Designing a small binder against nitrogenase

The target was a protein annotated as a nitrogenase from Methanomicrobiales, possibly a single domain of it. The site combined an exposed strand edge, a nearby acidic patch, and a helical surface where hydrophobic side chains lay beside basic ones.

Target sequence: MISQIAVMHTYDGITTTLTDPGVITIYSKESSYWIPVRVMPFYLDQNKGMIQIREEARRLVSFLGDCKIFVAKAIKGIVFYELEKAHFDVWEISGRPHEFLDQVLDEEEKDILQQSKKTDIPSPVEISPGQYYLSLIEMHTIRPDVSSKQILLKFIQTGAYQKLEVVCSHVPPWITHELKSGCFSMQAENFGPEEVRLVLTKDM

The starting binder, 77 residues long: SRTRPDVMANLKSPALRAQFERIMRYLDEILEIYERKGVPLEEFNRLVDRTYALVRQGTPEGANEAESIARAVLAAQ

A model of the two together, with the target as the first chain:
């Protein structure tokens, strides 16, 4: 549930860039209006070295915490990179918070609703007719909450595939048990420590 | 005016999202090298801005070019 939006603004309350002196304010919506609940002065001094700028960007990410919506007049470079890596939704808006916070909330909630309709547990991608691919290594980075069995079991049992290539760190033990069903054959090839390529071929 | 410069949330294709994740990993490697070598921050900022603008186009051509740029920078190190 979205309840907070962070804004980079001047001391006069107008959005600004992170390289201007100013304030980051986290606003929380109360009934029909927005209340500032956390405030931090913030200024990226571009004369500092890259290490110090990265530390400031990480301090910003830490201050924002669970508030994943960030509004500034403009945002570029390493700070945008750090926010994108931390999965923040970034907005560039000129103006005062009361002019845009409701619209930002509304559009963010619409985005969440559309994403929930797409939903789903990741599935193998068809890379050519009848040939499917999935990296469990990549999937576990993106969706650490989803098991290999949730991703693959139904696809292996019922999917219309000729070949399925899976990249993983180790062969999932449940796949070995599924081989006993006789519905597919499997070859495993090691490419190095903790990188295995599985090729499953569906039997006629 | 208002814009949404964020990239991942606006990519519609799972393949493009996977490619962007790969590009970000290349950028992580480049950043570590740039820190070690003392490369000016402005060079990394330009690289981020260029690659993100290309991926933001939402096309395979843009993402391929962004990946090519990141890989070329990494290979030159």
């Amino acid at each position: 549930m979205i309840s907070q939006i962070a804004v980079m603004h001047t001391y006069d309350g107008i959005t600004t860039t992170l390289t201007d002196p100013g304030v980051i304010t986290i606003y929380s919506k109360e009934s029909s209006y927005w209340i500032p609940v956390r405030v931090m002065p913030f200024y990226l001094d571009q004369n500092k070295g890259m290490i110090q700028i990265r530390e400031e960007a990480r301090r910003l990410v830490s201050f924002l915490g669970d508030c994943k919506i960030f509004v500034a007049k403009a945002i570029k470079g390493i700070v945008f990179y750090e926010l994108e890596k931390a999965h923040f939704d970034v907005w560039e808006i000129s103006g005062r918070p009361h002019e845009f916070l409701d619209q930002v909330l509304d559009e963010e909630e619409k985005d969440i609703l559309q994403q929930s309709k797409k939903t789903d547990i990741p599935s193998p991608v068809e890379i050519s007719p009848g040939q499917y691919y999935l990296s469990l290594i990549e999937m576990h980075t993106i969706r650490p909450d989803v098991s290999s069995k949730q991703i693959l079991l139904k696809f292996i049992q019922t999917g219309a595939y000729q070949k399925l290539e899976v990249v993983c760190s180790h062969v999932p033990p449940w796949i070995t048990h599924e081989l006993k069903s006789g519905c597919f054959s499997m070859q495993a090839e090691n490419f190095g420590p903790e990188e295995v390529r599985l090729v499953l071929t569906k039997d006629m | 005016s208002r814009t949404r410069p964020d990239v991942m949330a606006n990519l519609k294709s799972p393949a493009l999202r996977a490619q962007f994740e790969r590009i970000m990993r290349y950028l992580d490697e480049i950043l570590e090298i740039y820190e070690r070598k003392g490369v000016p921050l402005e060079e990394f900022n330009r690289l981020v801005d260029r690659t993100y603008a290309l991926v933001r186009q939402g096309t395979p051509e843009g993402a391929n070019e962004a990946e090519s740029i990141a890989r070329a920078v990494l290979a030159a190190q």

Both the structures and the effects of each sequence change were inferred by computation, not measured.

At the start, the binder's short opening strand lay along target residues W91 to S94, and the following loop reached target E84. Two binder helices covered target M50, I78 and Y81. Each design was made from the best one so far, the baseline, and compared with it.

1. With Y52H, in the binder's second helix, the predicted interface was about as good as the baseline's. Tyrosine had rested against target F80, Y81 and E84, whereas the smaller histidine kept only F80. Binder M24 and L31 picked up contact with target Y81, which may have compensated. The starting design remained the baseline.

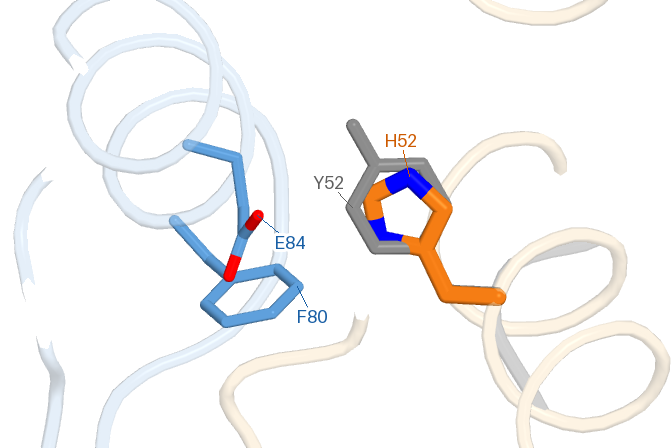
Y52H beside target F80 and E84, with the old side chain gray, the new one orange and target residues blue. The close-ups each come from a single predicted structure, whose polar contacts are dashed; some don't hold up in repeat predictions, and the text doesn't count them.

2. Following L31Y in the first helix and L41V in the second, the complex was predicted to be about equally stable. Tyrosine kept leucine's contacts with target M50, R54 and I78 and added a hydrogen bond to the M50 backbone. Valine still met target M50 and I53 but no longer reached I78. A gain and a loss may have cancelled, and neither replacement was kept.

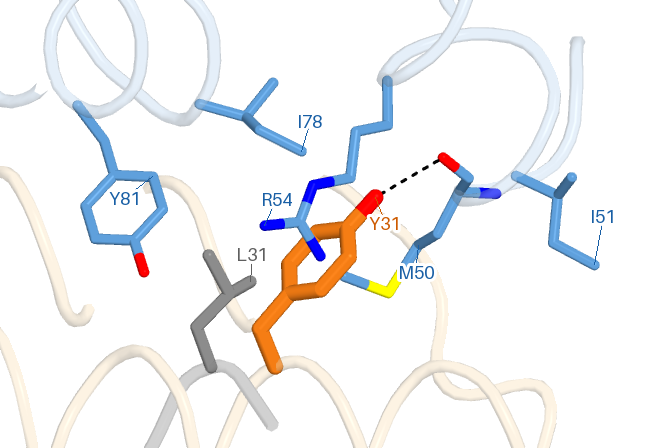
L31Y among target M50, I51, R54, I78 and Y81.

3. When the binder carried T3K, in its opening strand, predicted affinity rose sharply. Threonine had hydrogen-bonded to target E92. Lysine instead lay against target W91 and formed salt bridges with D89, E108 and D111, so a long, positive side chain plausibly suited this acidic patch. The pose shifted too, with binder R2 taking over the backbone pairing with target E92 and binder R4 moving from target W91 to F80. This design became the baseline.

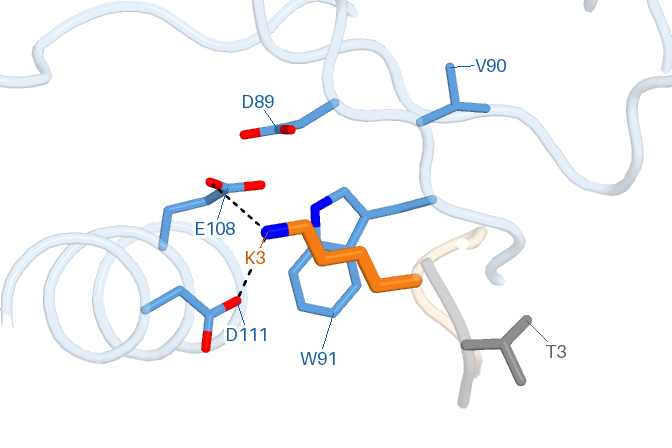
T3K with target D89, W91, E108 and D111.

4. Modelled binding after K3I, at the same strand position, moved steeply downward. In a shifted pose, isoleucine paired with the backbone of target E92, but it had no charge to sustain lysine's salt bridges. That supported an electrostatic reading of the previous gain, and lysine stayed.

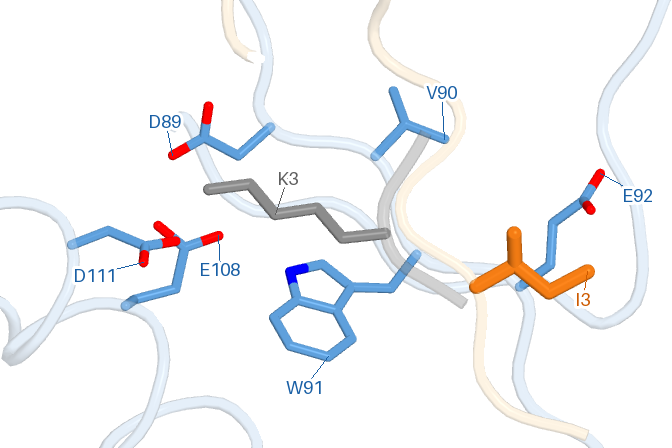
K3I with target D89, W91, E92, E108 and D111.

5. For the binder carrying E35Q, in the first helix, predicted association was strongly disfavored relative to the baseline. Glutamate had sat against target G49 and I51 and hydrogen-bonded to the M50 backbone. Glutamine touched target M50 and I51 and bonded to R54 instead. A negative charge may have been preferred because backbone amides are exposed at the start of this target helix. The replacement was dropped.

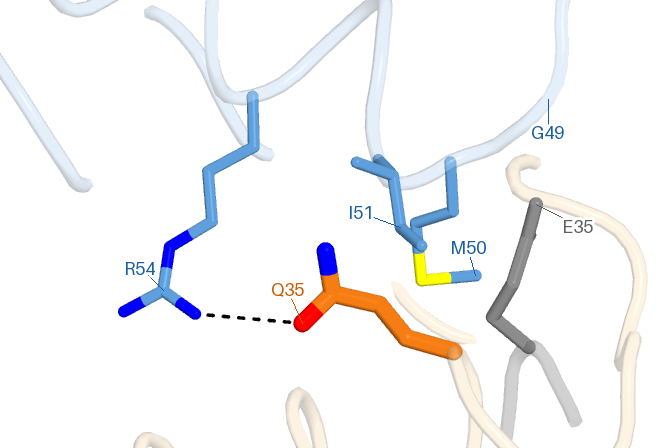
E35Q beside target G49, M50, I51 and R54.

6. With R4P, in the strand, the predicted interface was far worse than the baseline's. Arginine had paired with the backbone of target V90, bonded to that of I75, leaned on F80 and formed a salt bridge with E92. Proline only grazed V90, and the pose moved. Proline lacks both the charge and a backbone amide hydrogen, so either loss could have mattered. Arginine was retained.

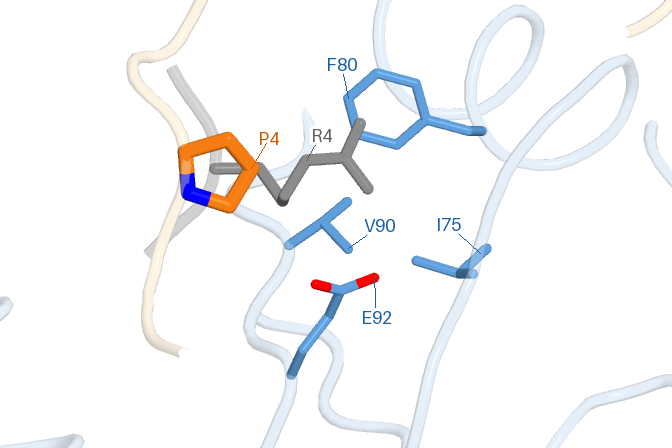
R4P with target I75, F80, V90 and E92.

7. Following E35R, in the first helix, the modelled complex was much less stable. Arginine touched target M50 and I51 but lost glutamate's hydrogen bond to the M50 backbone. The binder also shifted, separating its D28 from target R54 and R58. This again suggested a preference for negative charge, and the baseline stood.

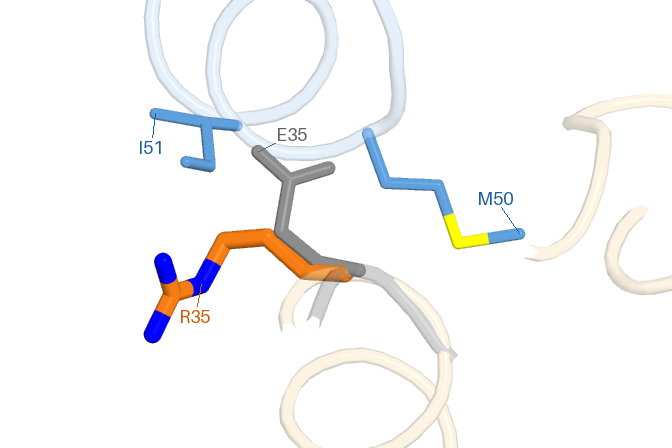
E35R beside target M50 and I51.

8. When the binder carried D6S, in the loop after the strand, its predicted affinity rose. Aspartate had been close to two other acids, target E84 and D89. Neutral serine hydrogen-bonded to E84, probably exchanging repulsion for a useful polar contact. D6S joined T3K in the baseline.

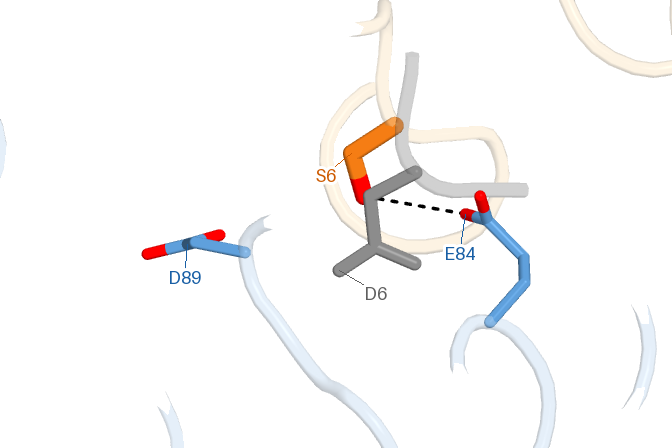
D6S with target E84 and D89.

9. Computed binding after D28S, in the first helix, dropped a long way. This aspartate had formed salt bridges with target R54, R58 and K85 and a hydrogen bond with Y81, while serine offered just a hydrogen bond to R54. Although target E82 was nearby, the surroundings were mainly positive, which likely explained why the same exchange helped at binder position 6 and hurt here. Aspartate stayed.

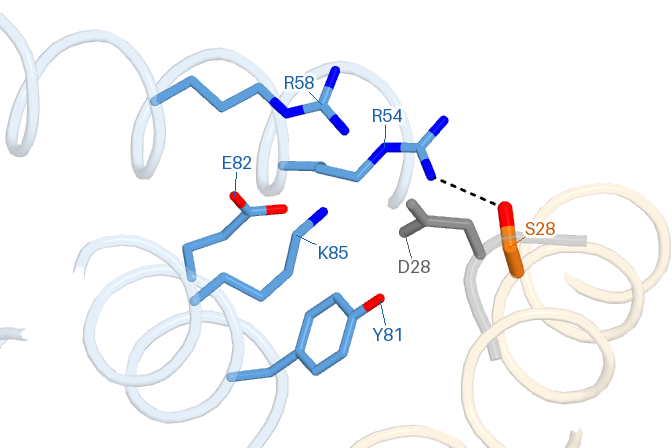
D28S among target R54, R58, Y81, E82 and K85.

10. For the binder carrying V7R, in the loop, association was predicted to be strongly disfavored. Valine had nestled against target E84 and bonded to it through the backbone. Arginine went instead to target W91, D89, E108 and D111, while the pose shifted and binder K3 lost target D89. The new salt bridges apparently competed for a patch that was already served, and the replacement was set aside.

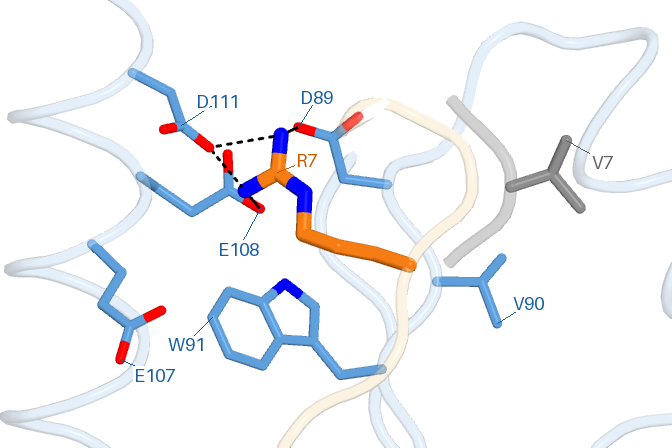
V7R with target D89, W91, E108 and D111.

11. With E32Y in the first helix and L41G in the second, the predicted interface was much poorer than the baseline's. Tyrosine kept contact with target I51 and R54, but a hydrogen bond replaced the salt bridge to R54. Glycine gave up leucine's packing against target I78 and merely brushed M50. Lost charge, lost packing or a more flexible helix could each have contributed, and neither replacement was carried forward.

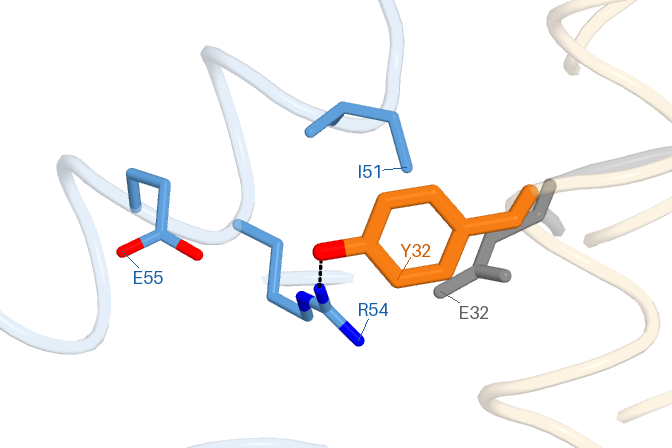
E32Y beside target I51, R54 and E55.

12. Following L41F, in the second helix, the complex was predicted to be far less stable. Leucine had touched target I78, and phenylalanine reached G49, M50 and I53 as well, while binder Y34 lost target M50. The ring may have crowded its neighbors, but the contacts did not clearly explain so large a loss. Leucine was kept.

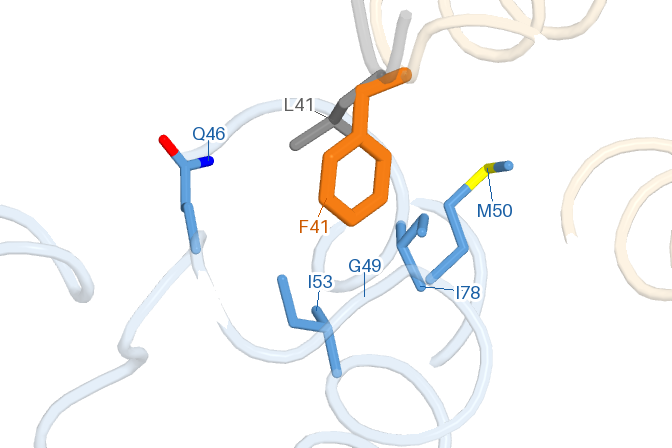
L41F among target G49, M50, I53 and I78.

13. When the binder carried R56L, in the second helix, its expected affinity held roughly steady. Neither arginine nor leucine made lasting contact with the target, which probably explained the tolerance for such different chemistry. The baseline did not change.

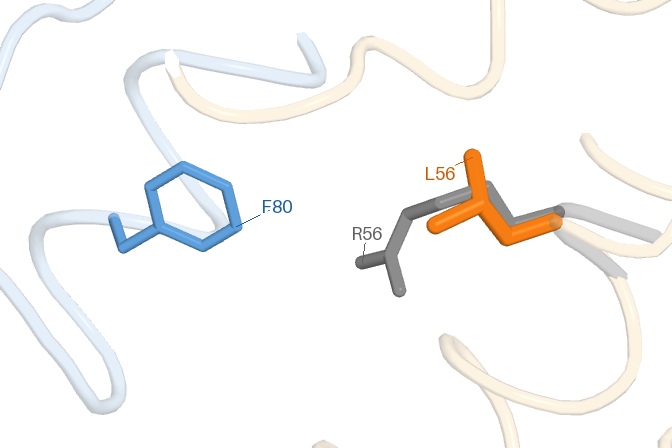
R56L shown with target F80.

14. Modelled binding after E35F, in the first helix, moved sharply downward. Glutamate had touched target G49 and I51 and, in this baseline, bonded to the I51 backbone. A phenylalanine side chain cannot make that bond, but the variant could not be placed reliably on the target, so any structural explanation remained tentative. It was not kept.

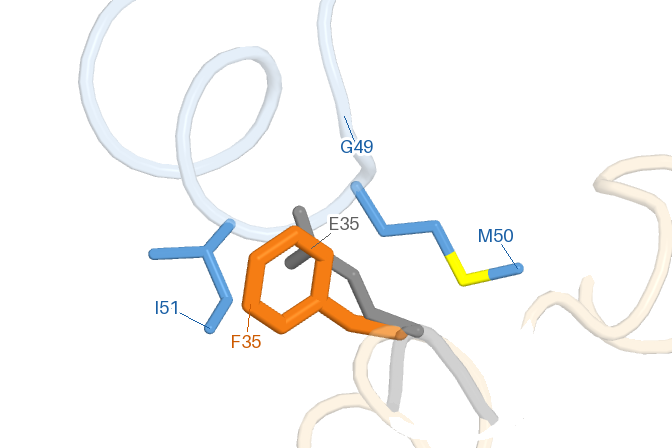
E35F laid onto the earlier design's pose, beside target G49, M50 and I51.

15. For the binder carrying R4P, now alongside D6S, predicted association was heavily disfavored. Proline touched target W91 but surrendered arginine's contacts with I75, F80, V90 and E92. As the pose shifted, binder K3 also lost its salt bridge to target D89. Proline seemed to disrupt the strand in either background, and arginine stayed.

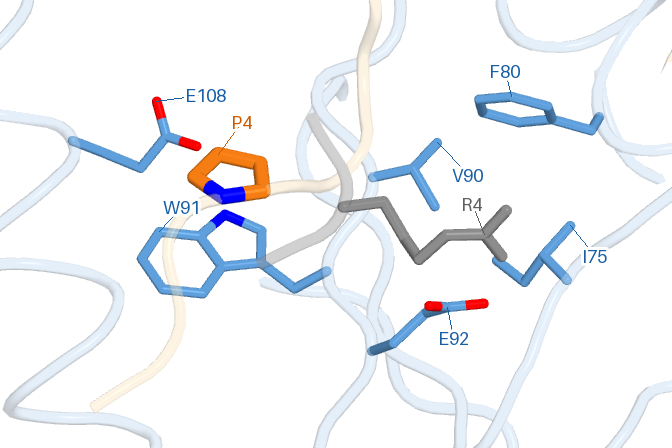
R4P with target I75, F80, V90, W91 and E92.

16. With E35Q, also revisited alongside D6S, the predicted interface was far worse than the baseline's. Glutamine touched target M50 and I51 and bonded to the backbone of M50 in place of I51, while binder D28 lost its salt bridge to target R54. A hydrogen bond alone was apparently insufficient, and every replacement tried here had removed the negative charge. Glutamate remained.

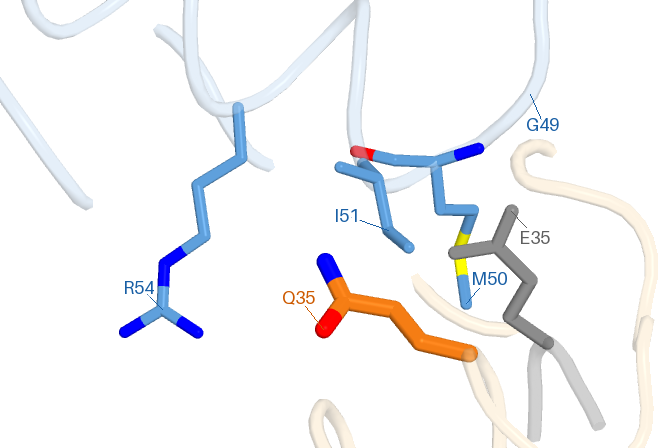
E35Q with target G49, M50, I51 and R54.

17. Following D28T, in the first helix, the computed complex was much less stable. Threonine preserved the hydrogen bond to target Y81 but none of the salt bridges to R54, R58 and K85. In the shifted pose, binder E35 paired with target R54 without making up the loss. As with serine, the missing charge was the likely cause, and the baseline held.

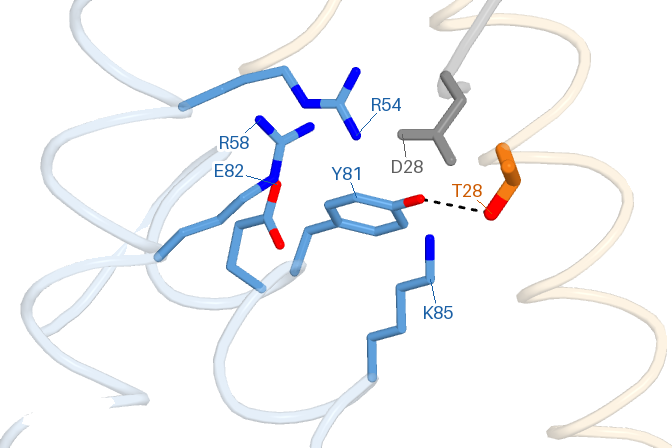
D28T among target R54, R58, Y81, E82 and K85.

18. When the binder carried P5V in the loop and E21A in the first helix, its predicted affinity rose. Proline had only skimmed target F80 and E84. Valine packed against target F80, V90, W91 and E92 and paired with the V90 backbone, plausibly extending the strand. Alanine met target Y133, where glutamate had had no steady partner. The pose shifted, bringing binder R2 to target E99, F100 and Q103 and taking binder K3 off the acidic patch. Both replacements were kept, though neither could be credited alone.

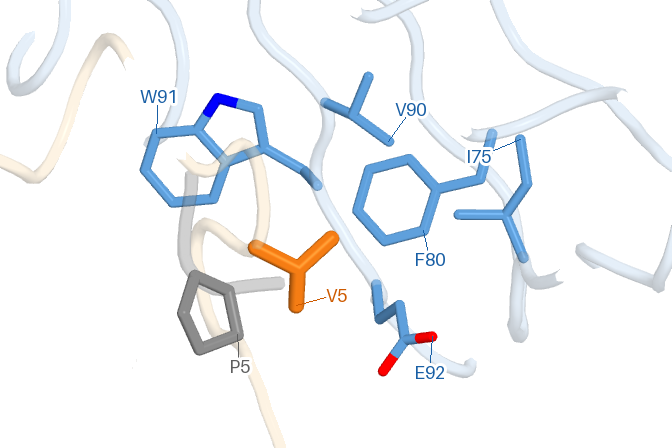
P5V with target F80, V90, W91 and E92.

That design, carrying T3K, P5V, D6S and E21A, was the best overall. It was predicted to bind far better than the start, and its interface was modelled with confidence.

Final sequence: SRKRVSVMANLKSPALRAQFARIMRYLDEILEIYERKGVPLEEFNRLVDRTYALVRQGTPEGANEAESIARAVLAAQ

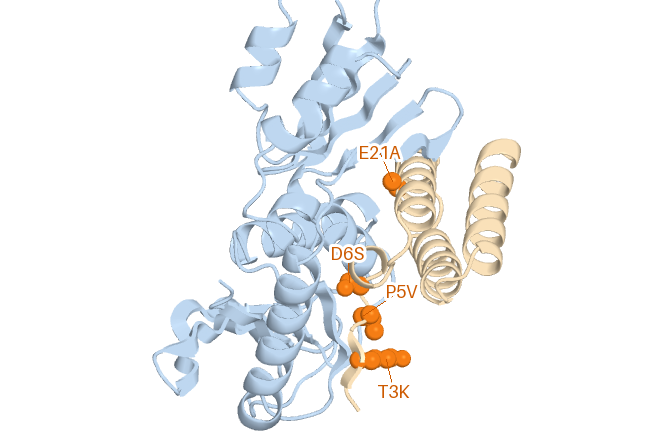
The whole final complex, with the target pale blue, the binder pale orange and side chains that differ from the start as orange spheres.

Along the target's strand edge, the predictions favored backbone pairing with V90 and E92, supported by long, positive side chains at binder positions 2 to 4. Their roles depended on the pose: in the final complex, binder R4 held target E108 and D111, while binder K3 paired with the backbone of target E92. In the binder's loop, the favored residues were valine at 5 (tested only with alanine at 21), a small neutral hydrogen-bonding residue at 6, and valine at 7 beside target E84.

On the helical surface, the predictions favored acids at binder positions 28 and 35, the first facing target K85 and its basic neighbors, the second near target M50, I51 and R54. Binder L31, L41, F44, V48 and Y52 supplied hydrophobic cover for target M50, I78, F80 and Y81, with some tolerance for substitution. The changes they disfavored were removing either of those acids or giving the binder isoleucine at 3, proline at 4, arginine at 7, phenylalanine at 41, or tyrosine at 32 together with glycine at 41.